The target is an AsnC family transcriptional regulator from Bacteroidota.

Target sequence: MKLDTIDAKILTFLQQDSKITYKQLSDKLNLSSTAIHERIKKLEKNKVIDKYVALVDRKKINKELLVLSHIKLAQHSQESIKQFEKDILEQKEILSCYHVSCDYDYIIKMAFENMDDYRDFMINRLTKIQSIGSTQSTFVISELKETLEYYI

Starting minibinder sequence: SGLAEAMRPAAEELERVMRGSPHYREVRRLARQALEAARQGDYERVNQLLKRIGKIIRNMAPEEKERVRRAMPALQRMIDAIFREIKRQQ

Predicted starting complex, target first:
Amino acid sequence: MKLDTIDAKILTFLQQDSKITYKQLSDKLNLSSTAIHERIKKLEKNKVIDKYVALVDRKKINKELLVLSHIKLAQHSQESIKQFEKDILEQKEILSCYHVSCDYDYIIKMAFENMDDYRDFMINRLTKIQSIGSTQSTFVISELKETLEYYI
Amino acid sequence: SGLAEAMRPAAEELERVMRGSPHYREVRRLARQALEAARQGDYERVNQLLKRIGKIIRNMAPEEKERVRRAMPALQRMIDAIFREIKRQQ
């Protein structure tokens, strides 16, 4: 599917505020509300707009502690990789998991309320993932920029 | 040189950070007990002692919030040392 200039602008506005109205988009793009509606429905049907979600301020829900961990697998067999991926997907504390091309195999991002929750997760749950050989964790002091918006 | 040696720099930093706090003596006692348990390979006891230290830090008065910020990296490093030692023995 090819994106035209109008669809690109619609996506840009929706990424900034998905509650923007069809009338507001109509005024900004000089198109009828019906034309805007049809374009958005097509973008949704084709999964260019994958889904709508609310972004939550983690500090206001007491997820104060943000951790980045580098993981090295104990073994690199196909079975170990598949088992690791299955085990990681089950962990609610893990926000992101990237298979990377460096000295480590994966980078994960995790969020916790406090150090006791981090300790409990690491010692009592993450250690039991047998495919993990080693980890190196870094606590995030501040988030200078965090966005899900793609530049189009 | 094992878990105790890996934890020692962080335990010593925690003791330094806690000097002047009403909680200093208790945290020092728990940290030293954690190092001794680590020397004995009693990882479950080390974990329990770090949990107790964490509870003290979490419940410190608002007047000590800067001390809390300074103590957290030391506690984190001790937690990570236990993780690495457990994985090394697997």

All structures and effects described here are computational predictions, and none has been checked by experiment.

## Round 1: Position 83

Phe83Gln, in helix 4 of the binder, was predicted to be severely damaging. The phenylalanine had rested against target Met122, Leu126, Thr127 and Thr135, and with glutamine the binder could no longer be placed reliably. This largely nonpolar patch probably needs a large hydrophobic partner. The starting design remained the template, the best design so far and the basis for the next mutations.

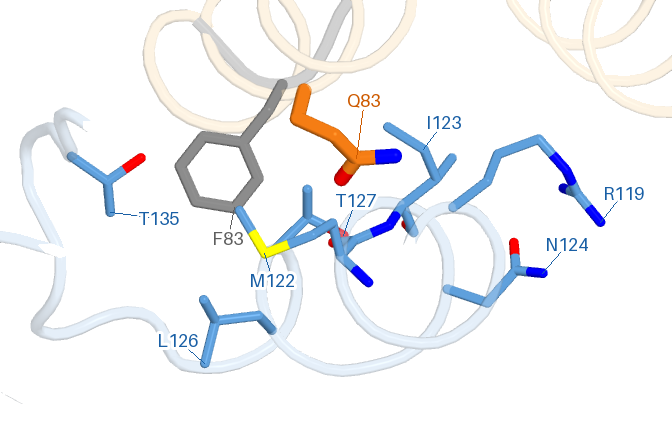
Phe83Gln overlaid on the template's pose near target Met122, Leu126, Thr127 and Thr135, with the old side chain gray, the new one orange and target residues blue. The close-ups each come from a single predicted structure, whose polar contacts are dashed; the text goes by what most predictions agree on, which may be fewer bonds.

## Round 2: Positions 17, 73 and 87

With Val17Ile + Pro73Tyr + Lys87Gln, predicted binding was weaker, and the template was kept. Binder positions 17 and 73 made no consistent contact before or after. Lys87 in helix 4 had hydrogen-bonded to the backbone of target Thr127, Ile129 and Ile132, whereas glutamine kept only the bond to Ile132. Lysine's charged tip suits a cluster of carbonyl oxygens, so its loss is a plausible cause, although the other mutations may have contributed.

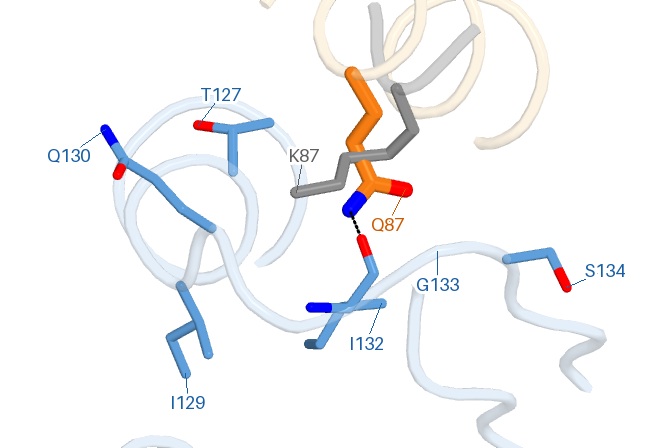
Lys87Gln beside target Thr127, Ile129 and Ile132.

## Round 3: Position 84

Arg84Asn made the modelled interaction stronger. The arginine, in helix 4, had only grazed target Thr135; asparagine hydrogen-bonded to that residue's backbone and lay against target Ser134. Binder Asp80 also gained hydrogen bonds to the side chain and backbone of target Ser137. A short amide seems to fit this target strand better than a long, charged side chain. The variant became the template.

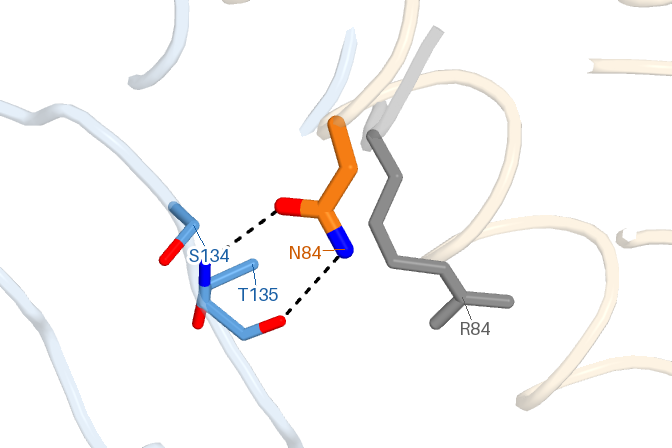
Arg84Asn next to target Ser134 and Thr135.

## Round 4: Position 47

Asn47Phe, in helix 3, was predicted to be strongly deleterious and was dropped. The ring reached target Ile123 but could not replace the asparagine's hydrogen bond to target Arg119. Binder Asp80 also lost its bond to target Tyr118. The added nonpolar contact apparently did not make up for the polar pairing with the arginine.

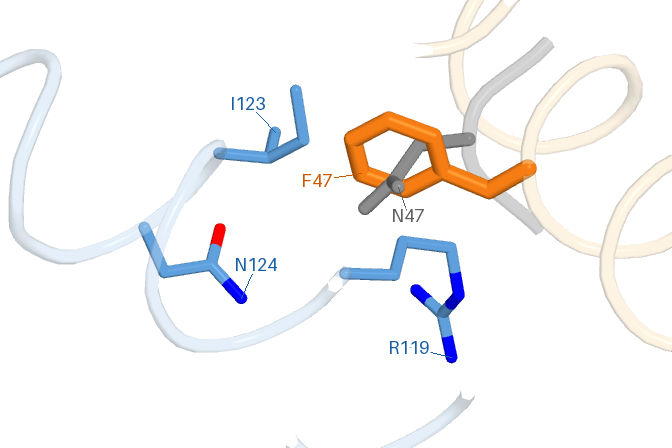
Asn47Phe with target Arg119, Ile123 and Asn124.

## Round 5: Positions 50, 51 and 75

The modelled interaction got weaker with Leu50Ile + Lys51Ala + Leu75Ser, so the template stood. In helix 3, position 50 still only brushed target Arg119. Alanine at 51 removed a positive charge near that arginine but lost contact with target Asp116. In helix 4, serine hardly reached target Met115, which Leu75 had covered.

A new salt bridge joined binder Arg58 to target Glu113, while binder Gln76 and Asp80 lost contacts with target Tyr118. Reduced hydrophobic cover for the methionine may explain the result, but it was not tested alone.

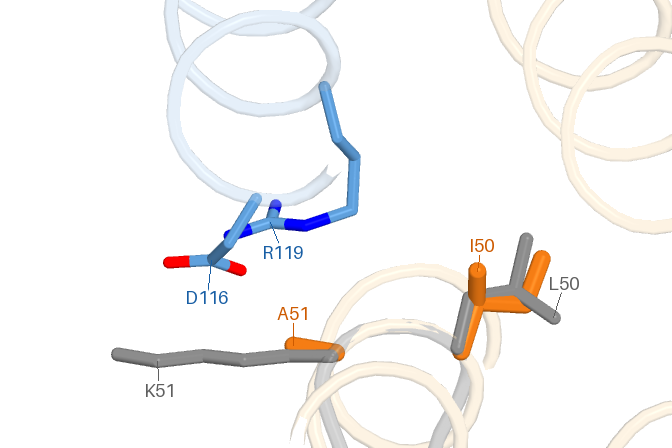
Lys51Ala + Leu50Ile near target Asp116 and Arg119.

## Round 6: Positions 50, 82 and 87

Leu50Pro + Ile82Met + Lys87Arg left predicted binding much weaker and was discarded. In the template, Ile82 had touched target Ile123, and Lys87 had bonded to the target backbone. The variant gave no dependable bound arrangement, so its contacts could not be compared. Proline lacks the backbone hydrogen that a helix needs and may have disrupted helix 3, though either accompanying mutation could share the blame.

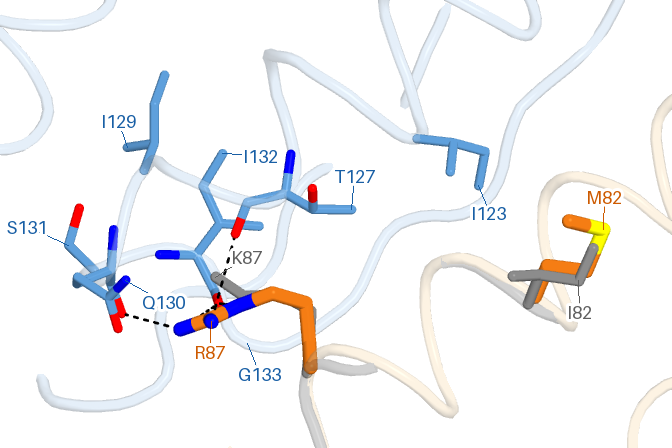
Lys87Arg + Ile82Met with target Ile123, Thr127, Ile129 and Ile132.

## Round 7: Positions 47 and 87

Asn47Gln + Lys87Ala was predicted to be deleterious, and the template was unchanged. Glutamine preserved the hydrogen bond to target Arg119 and added contact with target Ile123, although binder Lys51 stopped packing against the arginine. Alanine at 87 lost all of the lysine's backbone bonds and only skimmed target Ile132 and Gly133. As in round 2, the missing lysine is the likeliest explanation.

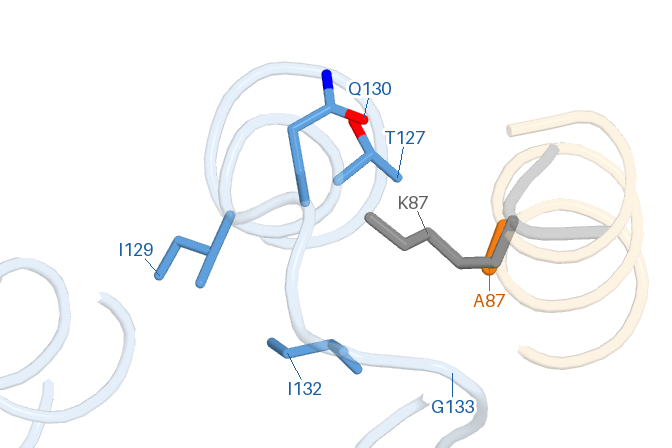
Lys87Ala facing target Thr127, Ile129, Ile132 and Gly133.

## Round 8: Positions 58 and 75

Predicted binding was stronger with Arg58Asp + Leu75Met, and both mutations entered the template. Arg58 in helix 3 had simply leaned on target Asn114. Aspartate kept that contact, reached target Met115, and hydrogen-bonded to the backbone of target Met115 and Asp116. These residues begin a helix, where exposed backbone NH groups make a natural site for a carboxylate.

Binder Met75 touched target Met115 as leucine had. Elsewhere, binder Lys55 gained contact with target Asp116, and binder Asp80 lost its bond to target Tyr118. Capping the target helix probably drove the gain, but the two mutations were not separated.

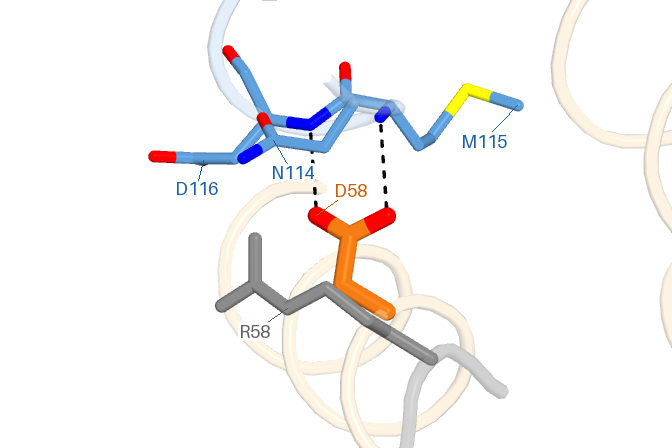
Arg58Asp beside target Asn114, Met115 and Asp116.

## Round 9: Positions 51, 76 and 79

Lys51Arg + Gln76Ile + Ile79Val was predicted to be advantageous and was carried forward. Arg51 kept a positive charge near target Arg119, and Val79 retained the contacts with target Tyr118, Arg119, Met122 and Ile123. At 76, in helix 4, isoleucine gave up contact with target Thr138 and a backbone bond to Phe139 but stayed against Tyr118, Ser137 and Phe139.

Binder Pro73 now met target Phe139 too, while binder Asn47 and Lys55 lost some packing. A nonpolar side chain at 76 may suit the neighbouring aromatic rings, although this round alone could not assign credit.

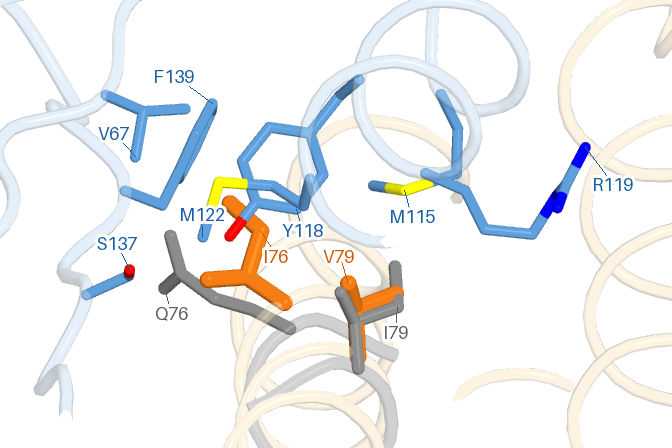
Gln76Ile + Ile79Val among target Tyr118, Arg119, Met122, Ser137 and Phe139.

## Round 10: Positions 72, 76 and 80

Met72Leu + Ile76Trp + Asp80Val, all in helix 4, made the modelled interaction far weaker and was not retained. Leucine at 72 kept target Met115 but lost Leu65 and Phe139. Tryptophan at 76 spread across target Leu65, Met115, Tyr118 and Phe139. Valine at 80 touched target Thr135 but could not form the aspartate's hydrogen bonds to Thr135 and Ser137. Losing those bonds to the strand probably mattered, and the bulky tryptophan may have added strain.

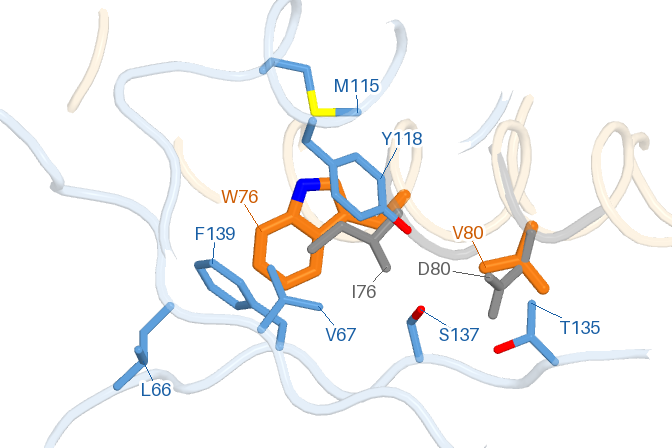
Ile76Trp + Asp80Val with target Met115, Tyr118, Thr135, Ser137 and Phe139.

## Round 11: Positions 50 and 82

Leu50Glu + Ile82Tyr was predicted to be neutral, leaving the template in place. Glutamate formed a salt bridge with target Arg119, and tyrosine lay against target Ile123 as isoleucine had. Binder Lys55 regained target Asp116, but binder Arg51 and Ile86 lost contact with target Arg119 and Thr127, respectively. Gains and losses may have cancelled, a reminder that a new salt bridge need not improve a design.

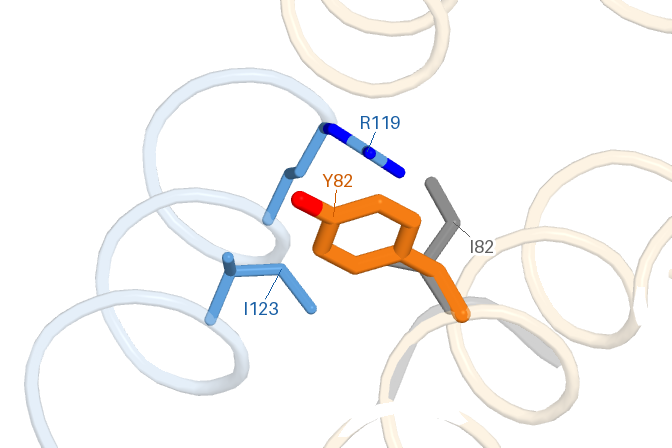
Ile82Tyr near target Arg119 and Ile123.

## Round 12: Positions 58 and 84

Asp58Thr + Asn84Tyr gave weaker predicted binding and was set aside. Threonine touched target Asn114 without bonding to the backbone of Met115 and Asp116. Tyrosine likewise stayed against target Ser134 but lost the backbone bond to Thr135. Packing also shifted elsewhere along helix 4. Both mutations removed hydrogen bonds to the target's main chain, so either or both could account for the decline.

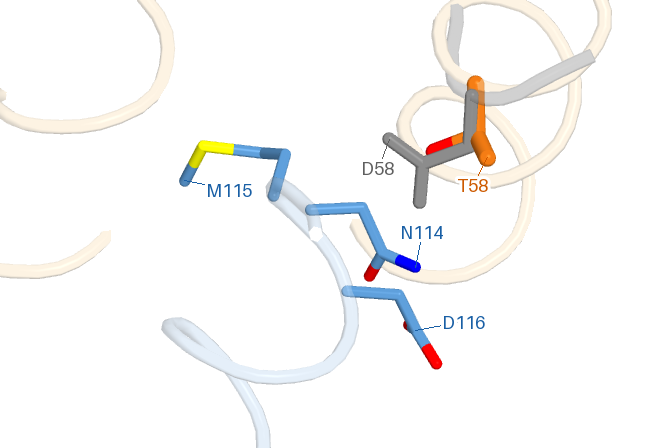
Asp58Thr next to target Asn114, Met115 and Asp116.

## Round 13: Position 58

On its own, Asp58Tyr was predicted to be damaging. Tyrosine hydrogen-bonded to target Glu113 and still touched Asn114, but the backbone bonds to target Met115 and Asp116 disappeared. This single mutation supported the idea that a small carboxylate at the start of the target helix is worth more than a different hydrogen bond nearby. The template kept Asp58.

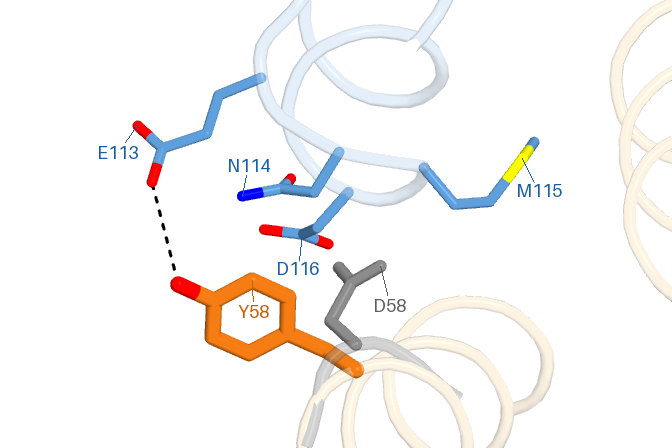
Asp58Tyr with target Glu113, Asn114, Met115 and Asp116.

## Round 14: Position 76

The modelled interaction became weaker with Ile76Glu, so isoleucine stayed. Like the earlier glutamine, glutamate touched target Tyr118, Thr138 and Phe139 and bonded to the Phe139 backbone, while binder Pro73 lost its contact with that residue. Placing a charge beside aromatic rings probably cost more in lost hydration than the hydrogen bond returned.

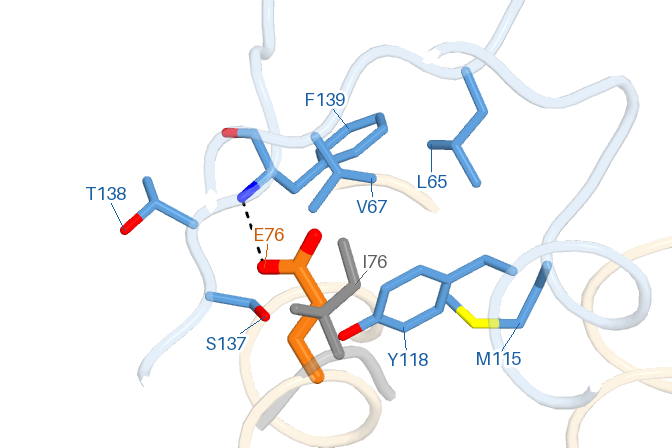
Ile76Glu among target Tyr118, Ser137, Thr138 and Phe139.

## Round 15: Positions 69 and 79

Arg69Leu + Val79Ile, both in helix 4, was predicted to be tolerated, with no clear gain, and was not adopted. Leucine met target Phe139 as arginine had, and isoleucine covered the same target residues as valine. Binder Lys55 picked up target Asp116, while binder Pro73 lost target Phe139. Either branched side chain seemed adequate at 79, suggesting that Ile79Val was not the main source of the gain in round 9.

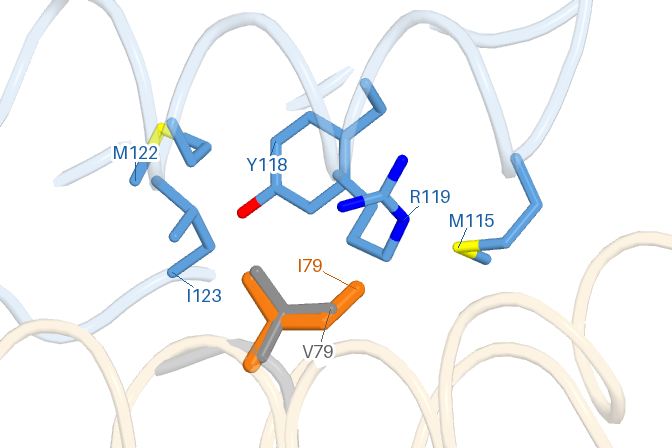
Val79Ile facing target Tyr118, Arg119, Met122 and Ile123.

## Round 16: Position 51

Predicted binding was essentially unchanged by Arg51Thr, and the template kept arginine. Threonine stayed against target Arg119 and replaced a pairing of like charges with a hydrogen bond, while binder Met72 lost target Leu65. The local exchange looked favorable, and the contacts do not clearly explain why it brought no benefit.

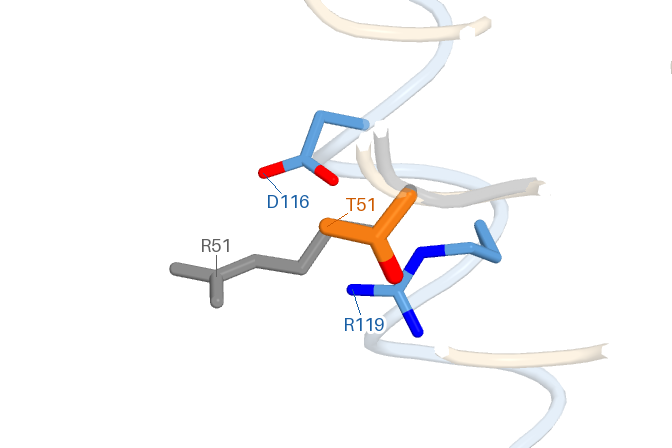
Arg51Thr beside target Asp116 and Arg119.

## Round 17: Positions 58 and 86

Asp58Gln + Ile86Thr weakened the modelled interaction and was rejected. Glutamine touched only target Asn114, forfeiting the helix-capping bonds, and threonine at 86, in helix 4, lost the isoleucine's contact with target Thr127. Binder Ile76 gained contact with target Met115, and binder Asp80 a bond to target Tyr118, apparently without compensating. The result again fitted a preference for aspartate at 58, though position 86 may also have mattered.

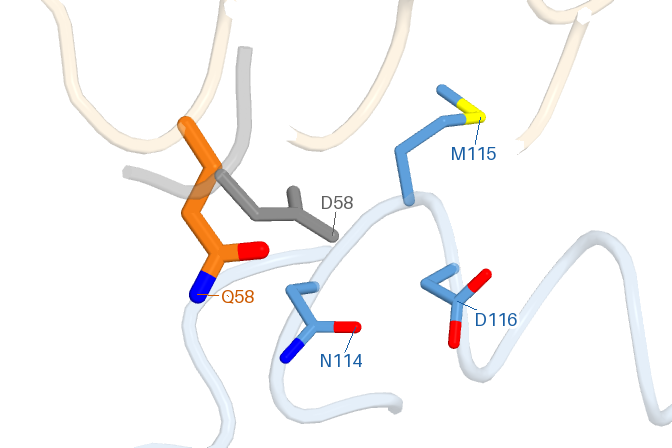
Asp58Gln near target Asn114, Met115 and Asp116.

## Round 18: Positions 47, 79 and 87

Asn47Thr + Val79Arg + Lys87Tyr was predicted to be highly deleterious, and the template was retained. No trustworthy model of the complex emerged, so any explanation rests on the old contacts. Arginine at 79 would bring bulk and positive charge into a largely hydrophobic site beside target Arg119. Tyrosine was unlikely to reproduce the backbone bonds of binder Lys87, and threonine may have lost the hydrogen bond made by binder Asn47.

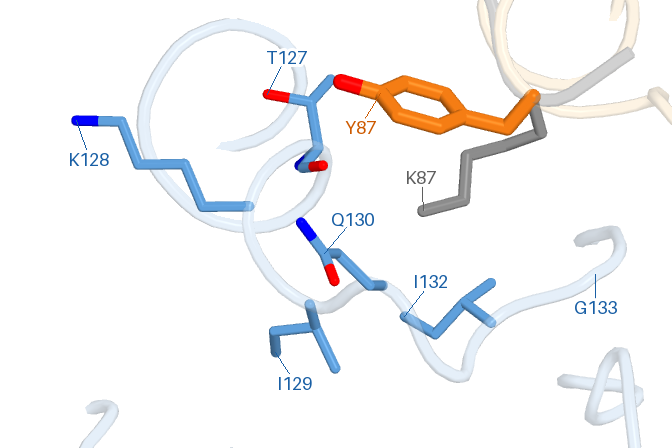
Lys87Tyr with target Thr127, Ile129, Ile132 and Gly133.

## The best design and what the target favors

The best design was the template from round 9, with far stronger predicted binding than the start and a confidently modelled interface. It carried Lys51Arg + Arg58Asp + Leu75Met + Gln76Ile + Ile79Val + Arg84Asn.

Final sequence: SGLAEAMRPAAEELERVMRGSPHYREVRRLARQALEAARQGDYERVNQLLRRIGKIIDNMAPEEKERVRRAMPAMIRMVDAIFNEIKRQQ

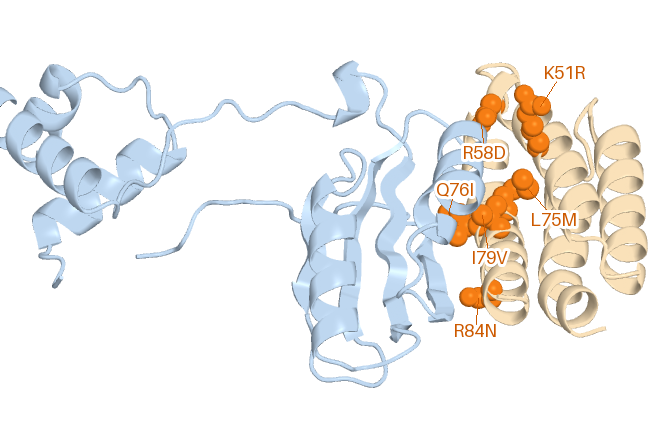
The whole final complex, with the target pale blue, the binder pale orange and side chains that differ from the start as orange spheres.

The predictions favored a hydrophobic face on binder helix 4. It included phenylalanine at 83 against target Met122 and Leu126, isoleucine at 76 beside target Tyr118 and Phe139, and valine or isoleucine at 79. Methionines at binder positions 72 and 75 covered target Met115, although their separate contributions were not established.

Around that face, the models favored polar side chains that reach the target backbone. Binder Asp58 capped the helix starting at target Met115, binder Asp80 and Asn84 bonded to the strand at target Ser137 and Thr135, and binder Lys87 engaged target Thr127, Ile129 and Ile132. Binder position 47 appeared to need a hydrogen-bond partner for target Arg119, whereas positions 50, 51, 69 and 82 accepted some variation.

The predictions argued against polar or charged residues on the hydrophobic face and against trading the surrounding hydrogen bonds for packing alone. With less certainty, because they came with other mutations, they also disfavored tryptophan at 76 and proline within helix 3.